# A nanobody against a Mesorhizobium UDP binding domain

An arginine projects from a helix of the target, a UDP binding domain-containing protein from an unclassified Mesorhizobium. Nearby lie a pair of tryptophans and an acidic loop. Nothing here is measured: structures and outcomes alike come from computational prediction.

Target: MPVVGSRILVMGAAFKENCPDLRNSKVADIVTRLKEYNAGIDIWDPWVDAQECARAFGITSMKDIPDEPYDGVIVAVGHRQFRALGVDGLQALCKTPGVIYDIKGLFRRHVTDGRF

Starting nanobody: EVQLVESGGGTVQPGGSLRLSCEVSGTNIRIYLMGWDRQAPGKQRELVATIESDGDIDYADSVKGRFAISRDKDKNTVYLEMNNLKPEDTAVYYCDVFYRDYDRRTLNHSWGQGTQVTVSS

Predicted starting complex, target first:
Amino acid sequence: MPVVGSRILVMGAAFKENCPDLRNSKVADIVTRLKEYNAGIDIWDPWVDAQECARAFGITSMKDIPDEPYDGVIVAVGHRQFRALGVDGLQALCKTPGVIYDIKGLFRRHVTDGRF
Amino acid sequence: EVQLVESGGGTVQPGGSLRLSCEVSGTNIRIYLMGWDRQAPGKQRELVATIESDGDIDYADSVKGRFAISRDKDKNTVYLEMNNLKPEDTAVYYCDVFYRDYDRRTLNHSWGQGTQVTVSS
Repeated sequence: MPVVGSRILVMGAAFKENCPDLRNSKVADIVTRLKEYNAGIDIWDPWVDAQECARAFGITSMKDIPDEPYDGVIVAVGHRQFRALGVDGLQALCKTPGVIYDIKGLFRRHVTDGRF
Repeated sequence: EVQLVESGGGTVQPGGSLRLSCEVSGTNIRIYLMGWDRQAPGKQRELVATIESDGDIDYADSVKGRFAISRDKDKNTVYLEMNNLKPEDTAVYYCDVFYRDYDRRTLNHSWGQGTQVTVSS
């Protein structure tokens, strides 16, 4: 799926689940790649400080997620909050057609298509 | 939006017990997750325990078997029973909630102001 001109939600910025640690987070690589395609990127992580996120990735993380769908959703960190949202809650954040990429395998058989 | 009110913190000796409570108030919301986190001086905030709306519970390894999370089904109150407390458990404990706000049309995560737990001999 083309990401040029798309609105992409990145769920998670921390290095690992349930932790505010940004050191060596591979989310930076994801953000860099998406910027190369001129995607509109929003980041949400309940653990990470928004100013620290801005320093690390050049994007201030959102306080709350608008209940409006994105063209793509990337689950980059397996925070407990994301699991609790469930399949239905995750799908509600993504347009139809749209793509959900679950990097950490948080959701199994019926959510992800593995494509960008 | 929601308000979170924590209570039950205090000072106890090693081996002691405390019961924390957190009342979550708000209108037209759907709660996905309630929980407790803690932050000791000079340390990062860490997850302690969570309970999903469907009753699924998770604990940090460091507290398994000593702490028990529960909720009052008649109201949005979550509890943390803390037993066999150790000096390492000394921290500010924060209640948190992950929820959908139907009036604001947002997904939200909120932390309480925290309650101090001190375990000292």

Numbering is sequential along each chain, not by an antibody scheme. Each candidate carries binder mutations and is compared with the parent, the best design so far.

## The helix and the acidic loop

With E52Y+T106V, the story is better predicted binding. In CDR2, Y52 trades a salt bridge with target R80 for contact with R80, R83 and A84, while binder D37 and D96 now pair with that arginine. In CDR3, valine keeps threonine's place against target D64 and I65. Neither mutation can be credited alone, and both carry forward.

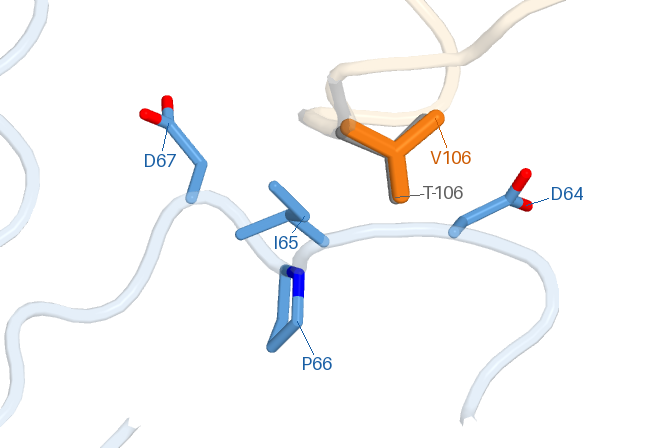
T106V beside target D64, I65 and D67, with the old side chain gray, the new one orange and target residues blue. Dashes in these pictures mark polar contacts in a single prediction; the text goes by what most predictions agree on, which may be fewer bonds.

The D96F+V106Y candidate is predicted to bind worse. In CDR3, F96 cannot replace the salt bridge to target R80, and Y106 loses target I65. Binder R104 also releases target D64, so lost charge pairing and poorer fit are both plausible causes.

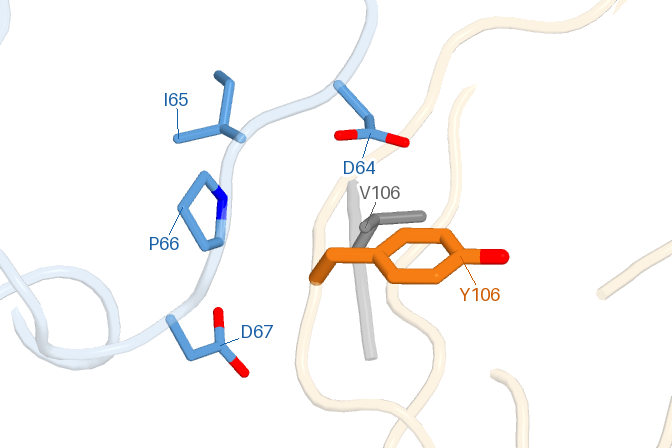
V106Y beside target D64, I65 and D67.

As for Y32F+D96Q, predicted binding is far looser, with no reliable placement of the binder. In the parent, CDR1's Y32 covers target A84 and L85, and D96 pairs with target R80. Removing that charge may matter, but the two effects cannot be separated.

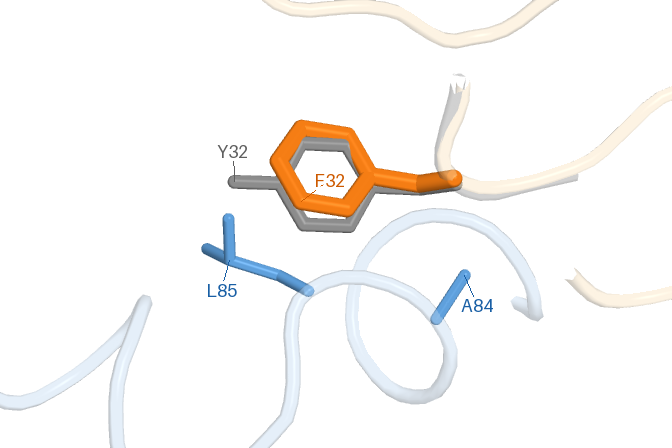
Y32F beside target A84 and L85.

R105Y+H109L weakens predicted binding. In CDR3, Y105 preserves the backbone hydrogen bond to target D67. L109 keeps target P46 but loses histidine's contact with W44 and hydrogen bond to Q81, suggesting that this position wants a polar group.

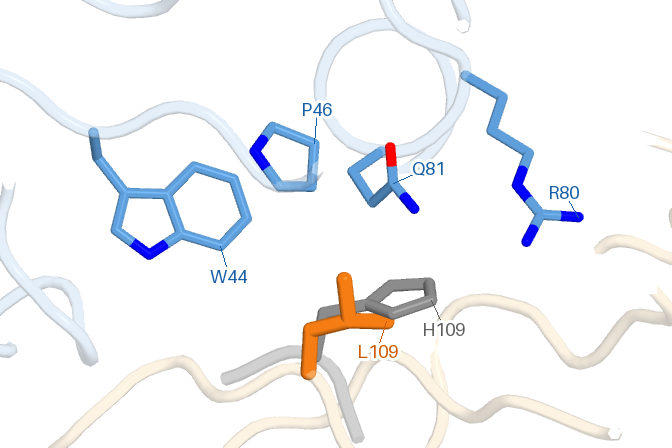
H109L among target W44, P46 and Q81.

Make the mutation Y32L, and the modelled hold is about the same. Leucine only grazes target A84 and L85, where tyrosine lay against them, so that ring contact appears dispensable. The parent stays.

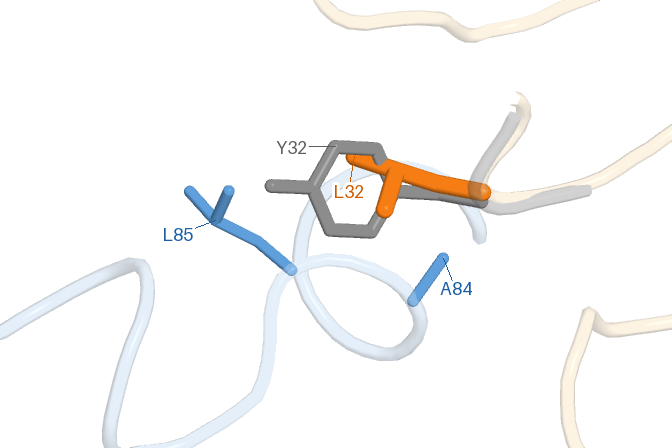
Y32L beside target A84 and L85.

## CDR3 between strand, helix and loop

For F98Q, the upshot is worse predicted binding. Phenylalanine spans target W44, on a strand, and helical Q81 and L85. Glutamine gains a hydrogen bond to the Q81 backbone but loses L85, and binder H109 leaves W44. A polar bond seems poor compensation for an aromatic ring in this largely hydrophobic spot.

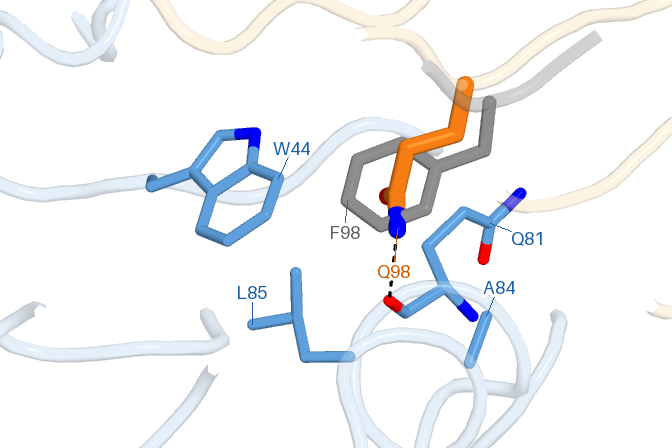
F98Q among target W44, Q81 and L85.

The R104K+R105K candidate is expected to bind worse. K105 retains the backbone bond to target D67, but K104 loses arginine's salt bridge with target D64. Charge is conserved, so arginine's reach and broad guanidinium group probably matter.

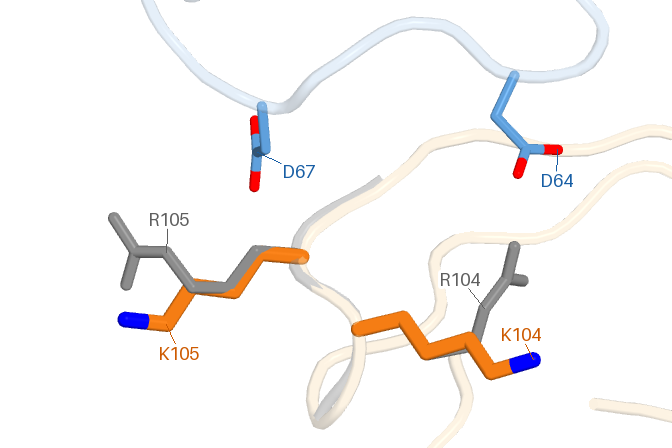
R104K+R105K beside target D64 and D67.

## The face of the helix

Turning to L33I, the predicted grip is far looser, and no dependable complex emerges. CDR1's L33 normally nestles against target R80, Q81 and A84. Isoleucine is equally large and hydrophobic, so its branching nearer the backbone may spoil the fit or the loop's shape.

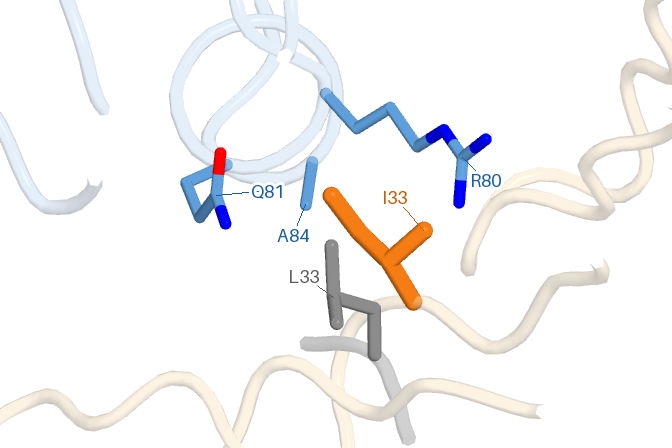
L33I beside target R80, Q81 and A84.

Y52W+R104Y greatly weakens predicted binding and leaves the binder's position uncertain. It enlarges the ring lying against target R80, R83 and A84 and removes the charge paired with target D64. Either could be responsible.

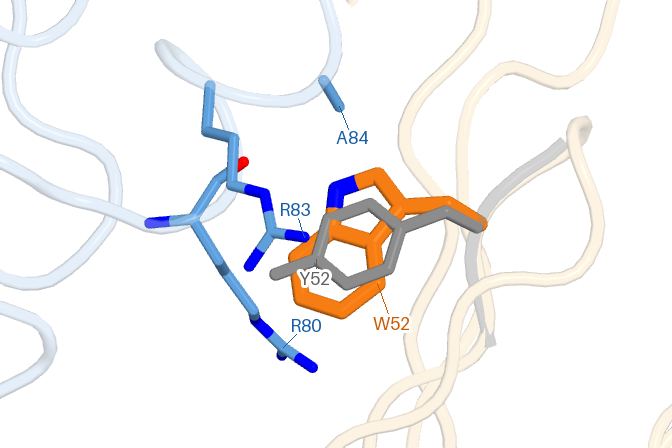
Y52W near target R80, R83 and A84, with the variant laid onto the earlier design's pose.

Introduce L33F+F98Y+L107F, and the computed hold is far looser, without a trustworthy pose. L33 meets the target helix, F98 sits between target W44 and L85, and CDR3's L107 touches target I65 and L85. Enlarging all three may crowd the interface.

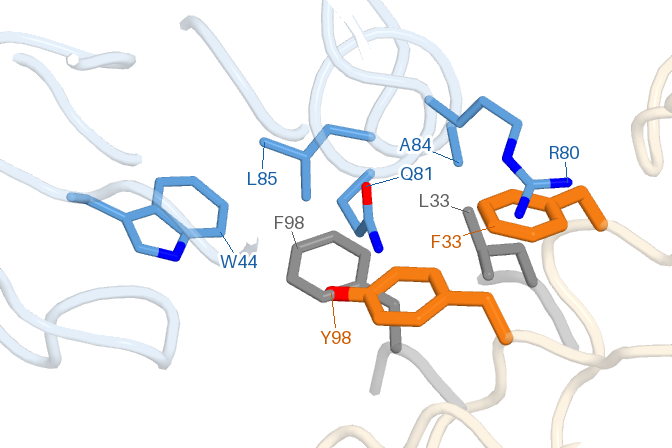
L33F+F98Y near target W44, R80, Q81, A84 and L85.

With L33Y+T50G, the story is far worse predicted binding and an unresolved placement. Tyrosine adds bulk against the helix, while glycine removes the CDR2 hydroxyl that can hydrogen-bond to target R80. Both disturb that arginine's surroundings, and neither is tested alone.

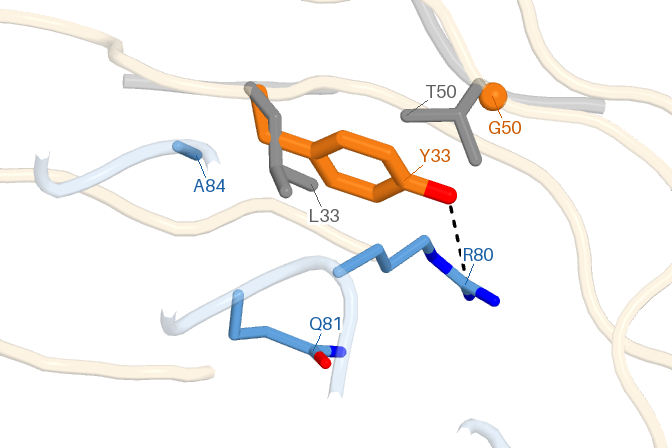
L33Y+T50G near target R80, Q81 and A84.

The D56Q candidate is predicted to bind about as well. This CDR2 position loses its salt bridge to target R83 and makes no lasting replacement contact. Exposed ion pairs often contribute little because water competes for both charges, which may apply here. The parent stays.

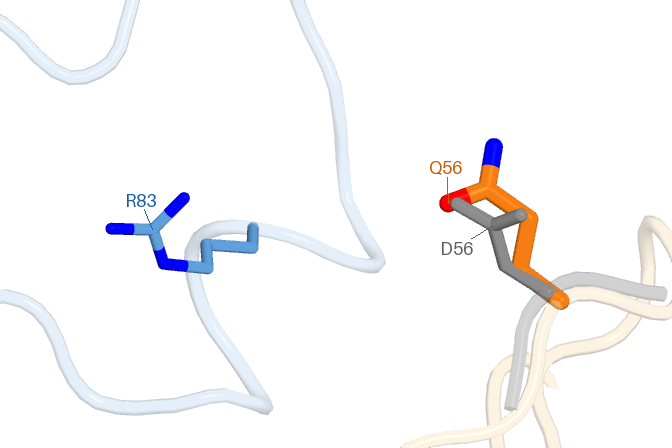
D56Q beside target R83.

## Side chains along the loop and helix

As for N108S, predicted binding is tighter. In CDR3, asparagine rests against target D64, whereas serine hydrogen-bonds to it. Asparagine also makes such a bond in the R105Y+H109L and F98Q candidates, so serine's advantage may be making it more readily with a shorter side chain. N108S joins the parent.

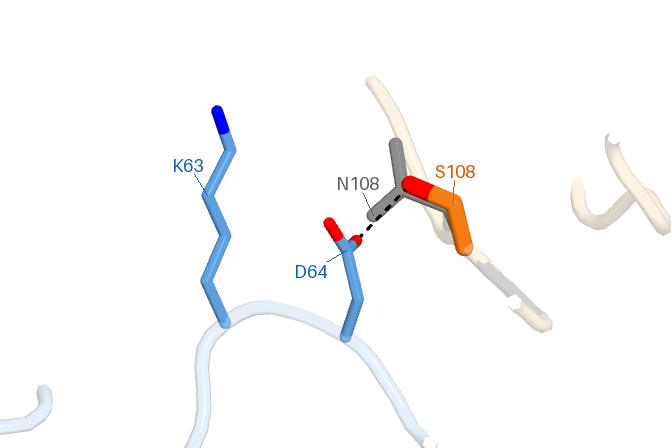
N108S beside target K63 and D64.

L33W+Y52V+D96Q weakens predicted binding. W33 retains leucine's helix contacts, so bulk here does not always prevent docking. V52 scarcely reaches target R80, and Q96 loses the salt bridge to it. Binder D56 pairs with R80 instead, apparently without making up the losses.

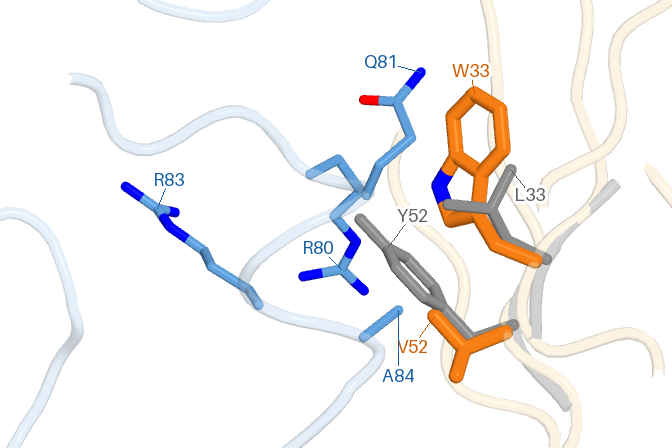
L33W+Y52V beside target R80, Q81, R83 and A84.

Apply L33F+V106L+L107S, and the modelled hold is looser. F33 keeps the helix contacts, but L106 loses target I65. S107 preserves the backbone hydrogen bond to I65 while giving up leucine's hydrophobic contacts with target I65, L85 and L93. Uncovering that patch is a likely cost, though it is not isolated.

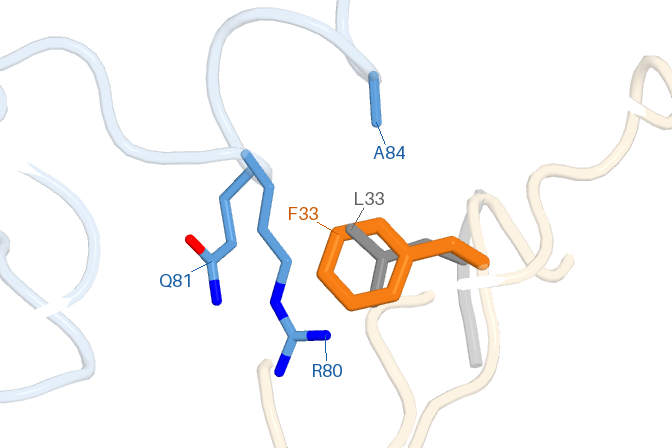
L33F beside target R80, Q81 and A84.

## Around the arginine and its neighbouring glutamine

For Y52E+I57T+H109N, the upshot is better predicted binding. E52 restores its original salt bridge to target R80, and binder D58 pairs with the arginine as D96 lets go. T57 in CDR2, like isoleucine, stays off the target. N109 keeps histidine's contacts with target W44 and P46 and its hydrogen bond to Q81. All three carry forward, their separate contributions unknown.

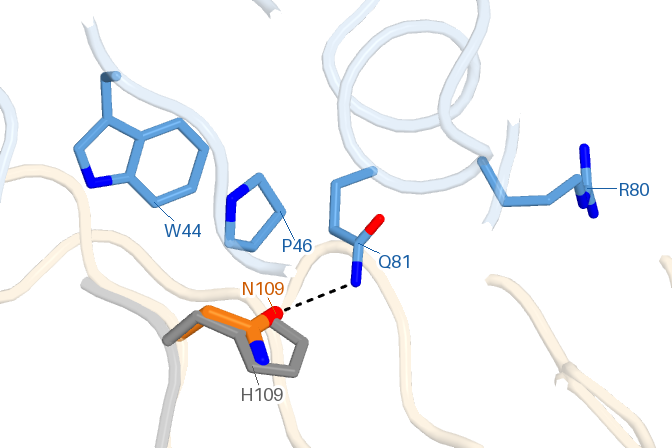
H109N among target W44, P46 and Q81.

The F98G candidate is predicted to bind far worse. Glycine abandons target W44, Q81 and L85. Binder N109 also loses W44 and its bond to Q81, and binder D58 releases R80. The ring therefore seems to organize its neighbours as well as fill space.

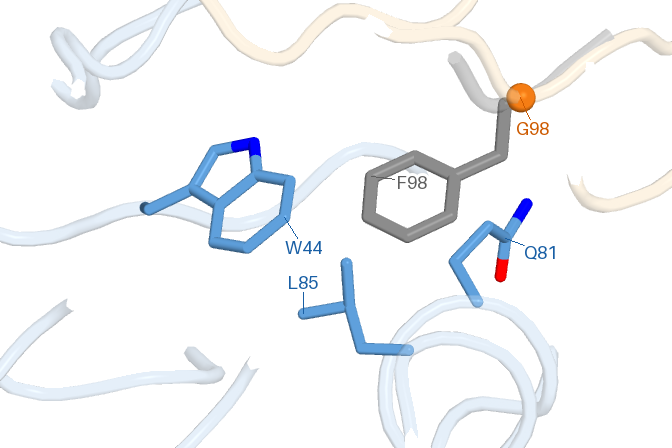
F98G among target W44, Q81 and L85.

Turning to Y32F+E52Y+D56S, predicted binding matches the parent's. F32 still covers target A84 and L85, suggesting that the hydroxyl is unnecessary. Y52 keeps A84 but gives up the R80 salt bridge, and position 56 remains out of contact. Compensation is possible, but these positions appear tolerant. The parent stays.

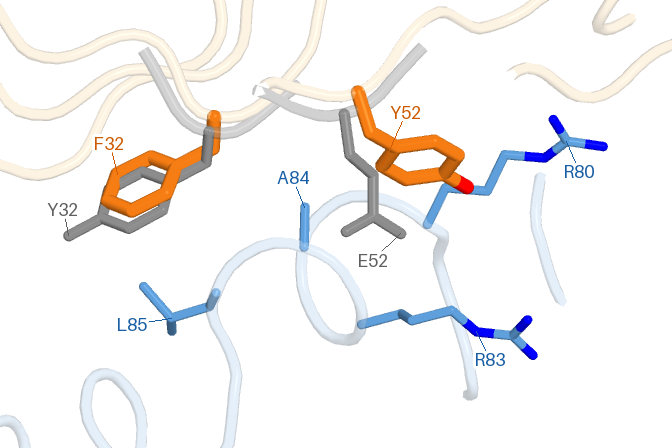
Y32F+E52Y near target R80, R83, A84 and L85.

## What the target asks of a binder

The best design carries I57T+T106V+N108S+H109N, with position 52 back at glutamate. It is predicted to bind far better than the start, with a confidently modelled interface.

Final nanobody: EVQLVESGGGTVQPGGSLRLSCEVSGTNIRIYLMGWDRQAPGKQRELVATIESDGDTDYADSVKGRFAISRDKDKNTVYLEMNNLKPEDTAVYYCDVFYRDYDRRVLSNSWGQGTQVTVSS

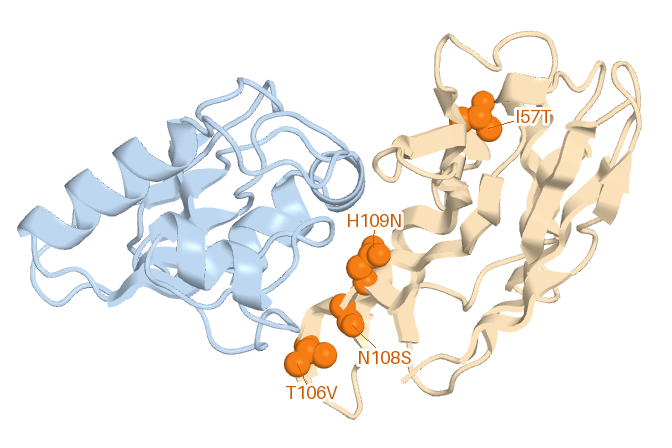
The whole final complex, with the target pale blue, the binder pale orange and side chains that differ from the start as orange spheres.

The predictions favor a hydrophobic centre, with binder L33 against the helix, F98 between target W44 and L85, and L107 against target I65, L85 and L93. Around target R80 they favor acidic and hydroxyl partners, here binder E52, D58 and T50, though tyrosine also serves at 52. Binder position 109 suits a polar side chain that bonds to target Q81, and framework residues cover target W47.

Along the acidic loop, the favored binder has arginines at 100 and 104 facing target D67 and D64, compact valine at 106, serine at 108, and backbone hydrogen bonds from 105 and 107. Positions 32 and 56 allow some variation. The clearest mutations to avoid are isoleucine at 33 and glycine or glutamine at 98. Evidence from combined mutations also argues against aromatics at 33, larger residues at 106, and replacing D96, R104 or L107.